A minibinder for a Bifidobacterium terminase small subunit

The target was the terminase small subunit from Bifidobacterium.

Target sequence: MSLPNSGYDGKPPRFPLADYRIENVTNDDGRVYDEEGSQSFKRRERKLWRELWKTSQACAWSLPQYQYMVYDVAMYCRLMVISETSTAKAADRALIPRYADRIGMSAAGLASLGWKIAPDEFAQRRMERDITEQQANGDGMTVRKRRLRAS

Starting binder: SLEEQLKEVLGEKAEQINGPTEMKVPSEKYGGYIAFSLDIYSDDEEEYTIWWVNPDNELDSELLADFKDADKAIEKLKEILQ

Modelled complex:
Amino acid sequence: MSLPNSGYDGKPPRFPLADYRIENVTNDDGRVYDEEGSQSFKRRERKLWRELWKTSQACAWSLPQYQYMVYDVAMYCRLMVISETSTAKAADRALIPRYADRIGMSAAGLASLGWKIAPDEFAQRRMERDITEQQANGDGMTVRKRRLRAS
Amino acid sequence: SLEEQLKEVLGEKAEQINGPTEMKVPSEKYGGYIAFSLDIYSDDEEEYTIWWVNPDNELDSELLADFKDADKAIEKLKEILQ
């Protein structure tokens, strides 16, 4: 499957994971919720989520047959943000390549999934035409209208 | 506060999803849930999104509206829940 090198221009789906909680150990071996740290993590995570959904791979993730990958993309996003912290563990960093492969964010992953990032505008125009034809046949707009109209 | 405004608009059946400003309410009118989400990217960049969500598959959701202004987002949410 050929993916446009211009990337995905739709909106990201709703982030599917519960907020990451940061807790700090006190001198008394207690745990205190770090609200400021947790909110900073969430901002970084959502910023990265938005950037991931601009990639060529997001054109594939937006297709119904690949919707199941959205949880894996979210896990990848979270692990990437965790890896930016001074407390990141080697085990966390080791998971990143596995998720990257699963979601097509590596050369090996692209090959295994049969995905290619198109080098030219012609391939981009073909993908855009196919998406437009799918929308014209009612995949997104018709489903939205039917669900709302049933009320 | 935004949290208080959301609870007032969404009502007693509102359920917090991922934080105090991400909440959902069952929709008898549409089935499933109507969800309101706030994403903050920086001090000056926020995004408010309203979704329909399939209760049997949270990945099956539809973006109903998005705004950068909280007041406009709350007004749209009121309209959707009418």

All structures and binding effects described here were predicted by computation, and none was measured.

The first mutant, with N57I in a binder loop and L63E in strand 4, left predicted binding about unchanged. E63 lay against target K11 as the leucine had and added a salt bridge to it. However, I57 lost the asparagine's faint contact with target Q67, and binder L59 stopped packing there, so the gain and the losses may have cancelled. The starting design remained the current lead.

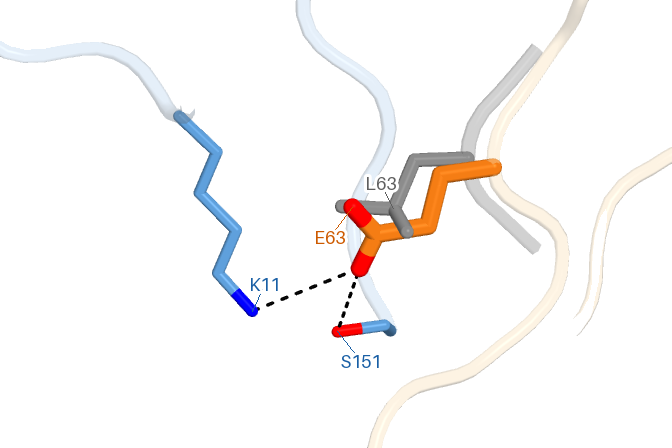
L63E is shown with target K11 and S151, the old side chain in gray, the new one in orange and target residues in blue. Each close-up shows one of several predicted models, with close polar atoms joined by dashes; a bond that most other predictions lack is treated as absent in the text.

L64I and D66R, both in strand 4, were together predicted to diminish binding. Position 64 had no lasting target contact as either leucine or isoleucine, whereas R66 gave up the aspartate's salt bridge to target K11, and the binder docked differently. Charge reversal near the lysine was the likelier cause.

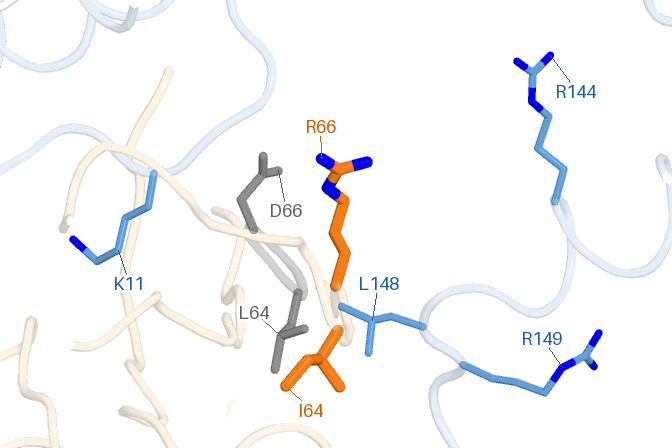
L64I and D66R are shown with target K11, R144, L148 and R149.

With L64H and D66E at the same positions, the mutant ranked about level with the current lead and was not kept. H64 did not engage the target, and E66 preserved the salt bridge to target K11. Charge seemed to matter more than length at position 66.

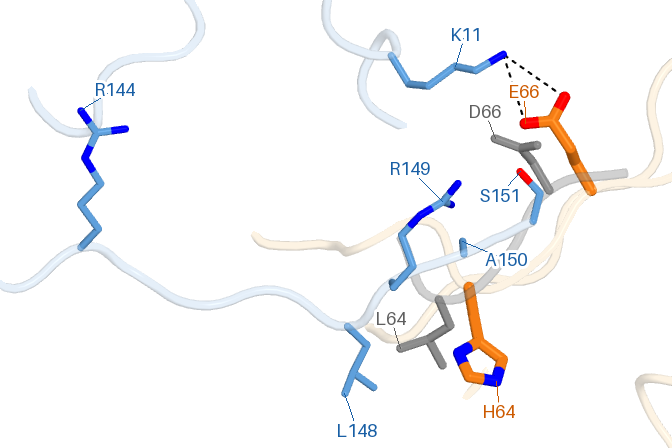
D66E and L64H appear with nearby target residues, including K11, R144 and R149.

Shortening two acids, through E45D in strand 3 and E58D in a loop, improved predicted binding. D45 still paired with target R50, while D58 kept its salt bridge to target R14 and added a backbone hydrogen bond to it. That bond may have helped, even as binder K68 came near the like-charged target R50, but neither mutation was tested alone. Both were carried into the current lead.

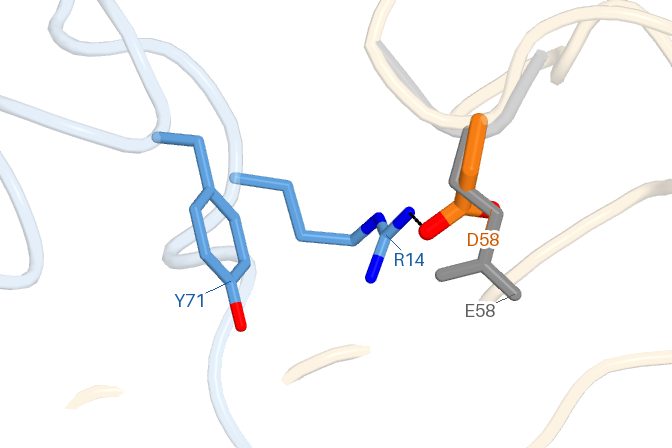
E58D is shown with target R14 and Y71.

The loop mutation D43E made little difference in silico and was set aside. The longer acid lost the salt bridge to target R43. Elsewhere, binder E22 paired with target K42 and binder K68 was no longer close to target R50, which may have compensated.

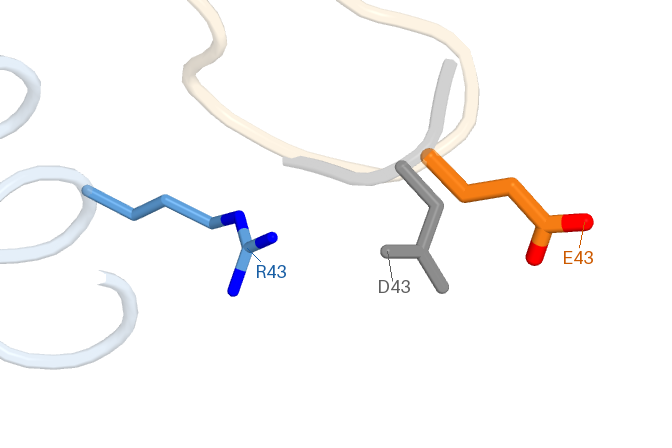
D43E is shown beside target R43.

A mutant carrying S37E and S42D in strand 2 outperformed the current lead in silico and replaced it. S37 had only grazed target R14, but E37 lay along the arginine and formed a salt bridge. D42 paired with target K47, where the serine had held no partner. Binder N18 also moved from target F15, L17 and A18 to D19. Matching basic residues with new acids plausibly explained the gain, though the share of each mutation was unknown.

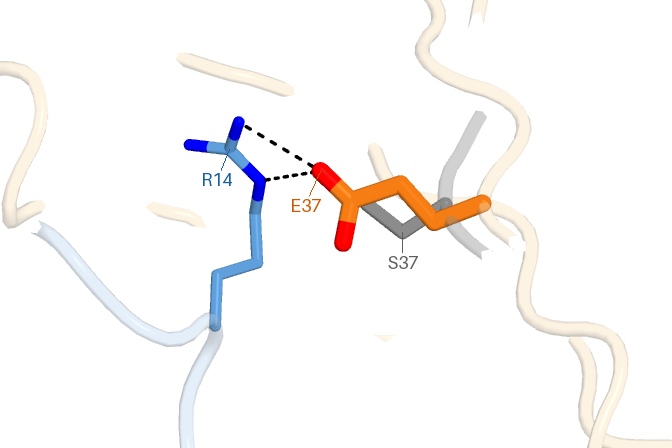
S37E is shown beside target R14.

L59R, in a binder loop, ranked lower. The leucine had nestled against target P16, V70 and Y71, with a backbone hydrogen bond to Q67. Arginine retained only the contact with Y71, suggesting that a long, charged side chain fitted this largely nonpolar patch poorly.

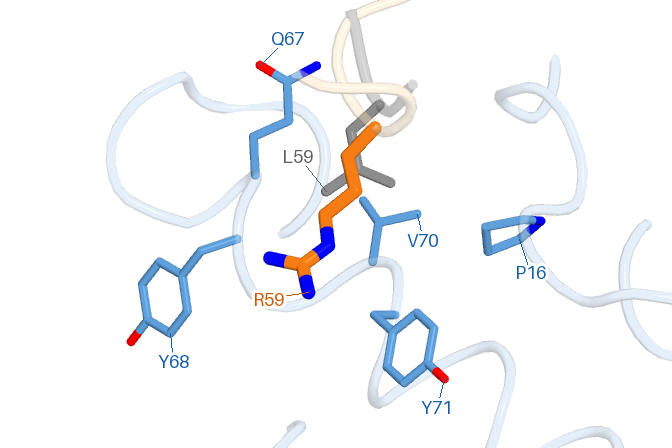
L59R appears among target P16, Q67, Y68, V70 and Y71.

With Y41R in strand 2, predicted binding was greatly reduced. The tyrosine had rested on target R46, K47 and R50, whose long side chains offer an aromatic ring a surface to lie on. Arginine lost that packing and put a positive charge near R50. The salt bridges from binder D45, E47 and D58 also disappeared, so local repulsion may have unsettled the wider interface.

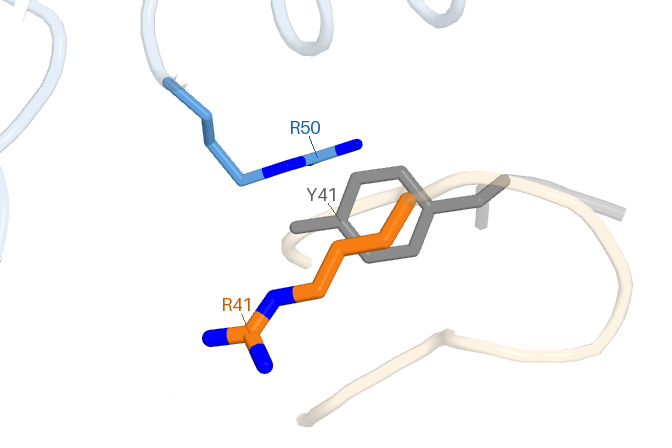
Y41R is shown with target R50, the old binder laid onto the new pose.

The pair W51Y, in strand 3, and L59I underperformed in silico. Y51 still touched target P13 and R14, and I59 still met target P16, V70 and Y71. What went missing was the backbone hydrogen bond from position 59 to target Q67 and the packing of binder V53 against target R14. Exact shape appeared to matter at one or both sites, since each mutation preserved the chemical class.

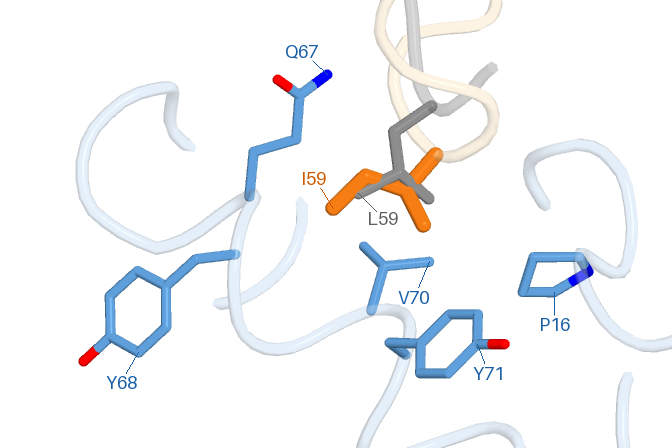
L59I appears among target P16, Q67, Y68, V70 and Y71.

Combining I40Y in strand 2 with D66K was predicted to diminish binding sharply. I40 had leaned on target R43 and D66 had paired with target K11, but neither replacement held a stable contact, and the binder took a different pose. The lysine repeated the earlier charge reversal at position 66, although the bulkier tyrosine may also have contributed.

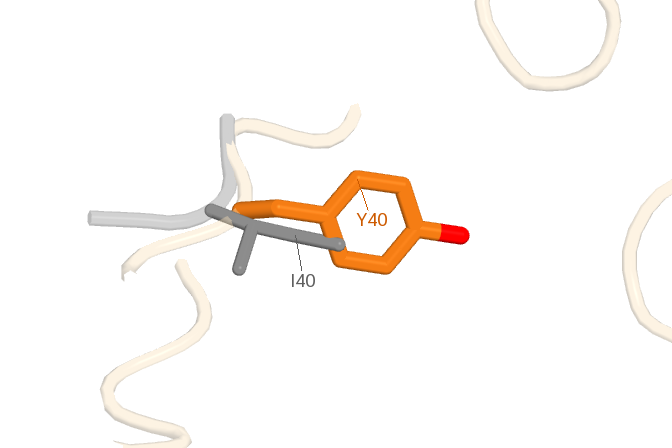
I40Y is shown with the old binder laid onto the new pose and no target residue near enough to draw.

D43E, tried again now that the current lead carried E37 and D42, left predicted binding essentially unchanged. In this background neither aspartate nor glutamate engaged the target consistently, so the extra length presumably had little to alter. The mutation was not retained.

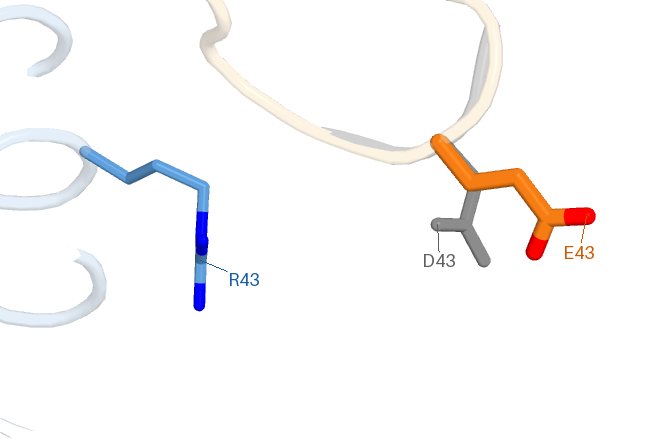
D43E appears with target R43.

A mutant joining I40Y with L59D underperformed the current lead by a wide margin in silico. I40 had rested against target R43, and L59 had covered target P16, V70 and Y71. The mutant could not be placed reliably on the target, so its new contacts were unknown. An aspartate would be costly to bury against that nonpolar patch, but I40Y had now appeared in both of two very low-ranking mutants, and either mutation could have been responsible.

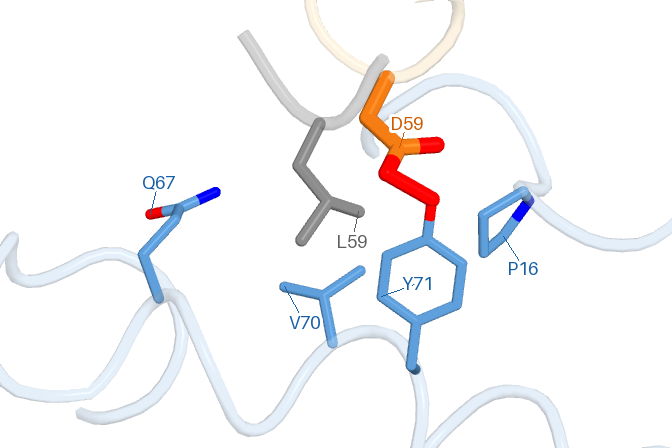
L59D is shown with target P16, Q67, V70 and Y71.

The loop mutations N18Y and E22S together reduced predicted binding. Y18 traded the asparagine's hydrogen bonding and packing with target D19 for contact along target F15, P16, L17 and A18, while S22 lost the salt bridge to target K42. Binder D43 gained a salt bridge to target R43, and binder D58 a backbone hydrogen bond to target R14. The new contacts apparently did not repay the polar ones lost.

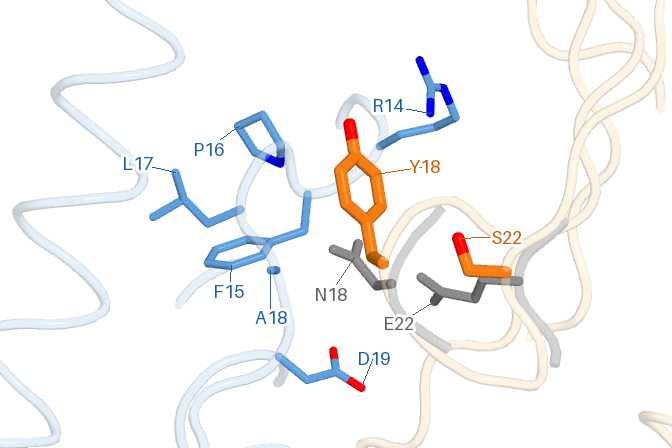
N18Y and E22S are shown with target R14 through D19, the old binder laid onto the new pose.

L59G ranked far lower than the current lead. Glycine made a backbone hydrogen bond to target Y71 in place of the one to Q67, but it had no side chain to cover P16, V70 and Y71. As a single mutation, it gave good grounds to infer that the leucine's nonpolar bulk mattered, although a more flexible loop could have added to the cost.

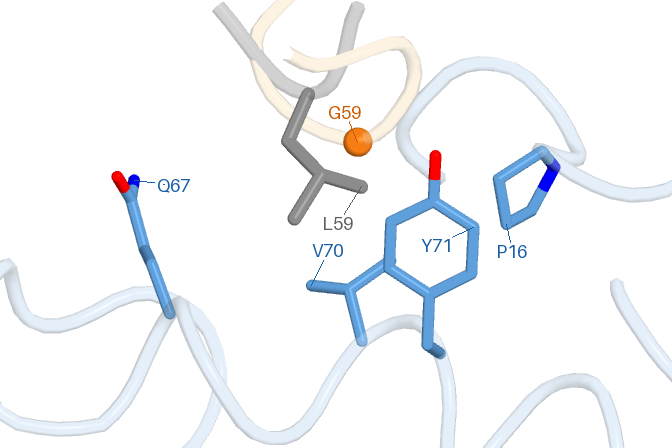
L59G is shown with target P16, Q67, V70 and Y71.

W51Q, in strand 3, was predicted to diminish binding. The tryptophan had lain across target P13 and R14, whereas the glutamine only brushed R14. The binder shifted on the target, its V53 lost contact with R14, and its E22 and E37 formed salt bridges to target R46. A broad aromatic face suits both a proline ring and the flat end of an arginine, and the new charge pairs seemed unable to stand in for it.

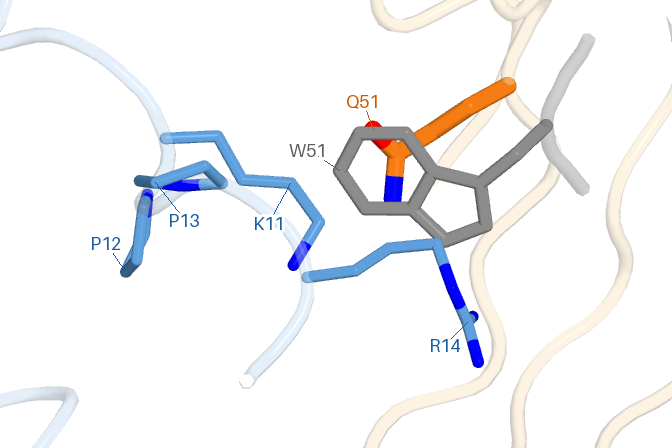
W51Q appears with target K11, P12, P13 and R14.

L63P, in strand 4, was predicted to boost binding, and this mutant became the current lead. The proline sat against target K11 as the leucine had, but its neighbours on the binder did more. T49 now touched K11 and formed a hydrogen bond to it, and W51 extended its packing to the same lysine. The compact ring may have let K11 settle closer to strand 3. Glutamate at this position had brought no such contacts, which could explain why its salt bridge, tested alongside N57I, had come with no predicted gain.

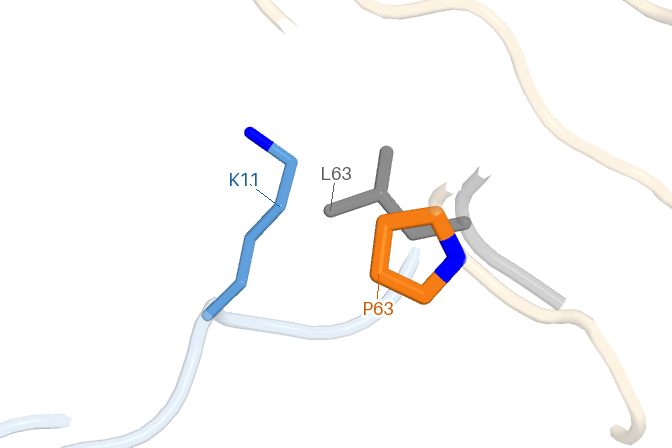
L63P is shown beside target K11.

With E37S in strand 2 and L59N in the loop, the mutant ranked lower than the current lead. Serine gave up the glutamate's packing and salt bridge with target R14. N59 kept the backbone hydrogen bond to target Q67 and the contact with Y71, adding a hydrogen bond to the latter, but it no longer packed against Q67 or V70. Binder V53 also lost its contact with target R14, binder D58 its salt bridge there, and binder N57 its hydrogen bond to target Q67. Both mutations plausibly contributed, though their effects could not be separated.

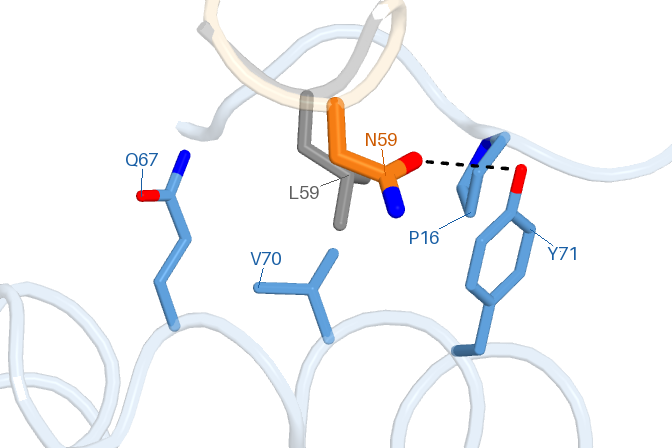
L59N appears among target P16, Q67, V70 and Y71.

S61I and D66F, both in strand 4, greatly reduced predicted binding. S61 had made only slight contact with target R14, while D66 had formed a salt bridge to target K11. No dependable model of the mutant complex emerged, so its contacts could not explain the result. Loss of the acid was a reasonable suspect, since every mutant lacking one at position 66 ranked lower, although each also carried a second mutation.

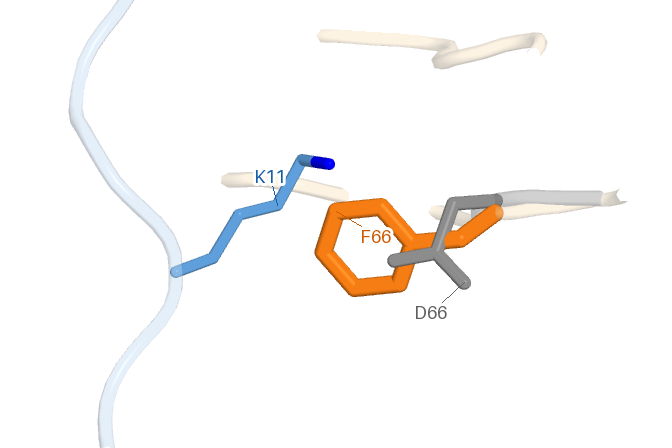
D66F is shown with target K11, the mutant laid onto the earlier design's pose.

The best design overall was the L63P mutant, which also carried S37E, S42D, E45D and E58D. It ranked far higher than the starting design in silico, and its interface was predicted with confidence.

Final binder: SLEEQLKEVLGEKAEQINGPTEMKVPSEKYGGYIAFELDIYDDDDEEYTIWWVNPDNDLDSEPLADFKDADKAIEKLKEILQ

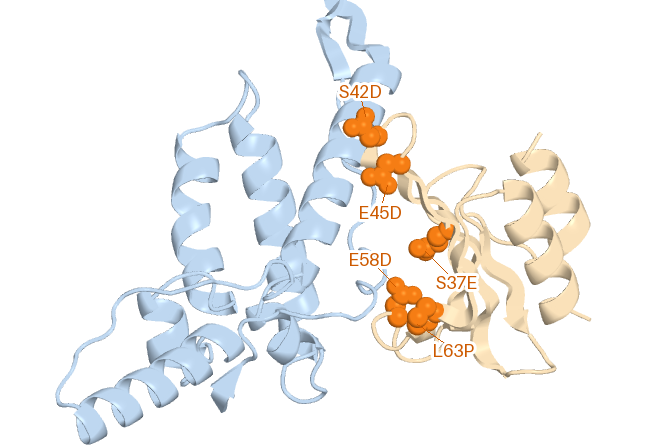
The whole final complex is shown with the target in pale blue, the binder in pale orange and the side chains that differ from the start as orange spheres.

Against this target, the predictions favored an acidic binder surface matched to the many lysines and arginines of the site. On the target's helical side, binder E22 paired with K42, D39 with R46, D42 with K47 and D45 with R50. Along the target loop, binder E37 and D58 paired with R14, and binder E47 and D66 with K11. Either acid appeared to serve at binder position 66, and the choice between them mattered little at position 43.

Among these charges, the predictions favored a few closely fitting side chains: tyrosine at binder position 41 over target R46, K47 and R50, tryptophan at 51 over target K11, P13 and R14, leucine at 59 against target Q67, V70 and Y71, and proline at 63 beside target K11. Paired mutations gave weaker support for keeping isoleucine at 40 against target R43 and asparagine at 18 beside target D19. The changes to avoid, as modelled, were a positive charge at binder position 41, loss of the acid at 66, loss of the large aromatic ring at 51, and glycine or a polar or charged residue at 59. Even conservative replacements at 51 and 59, made together, reduced predicted binding.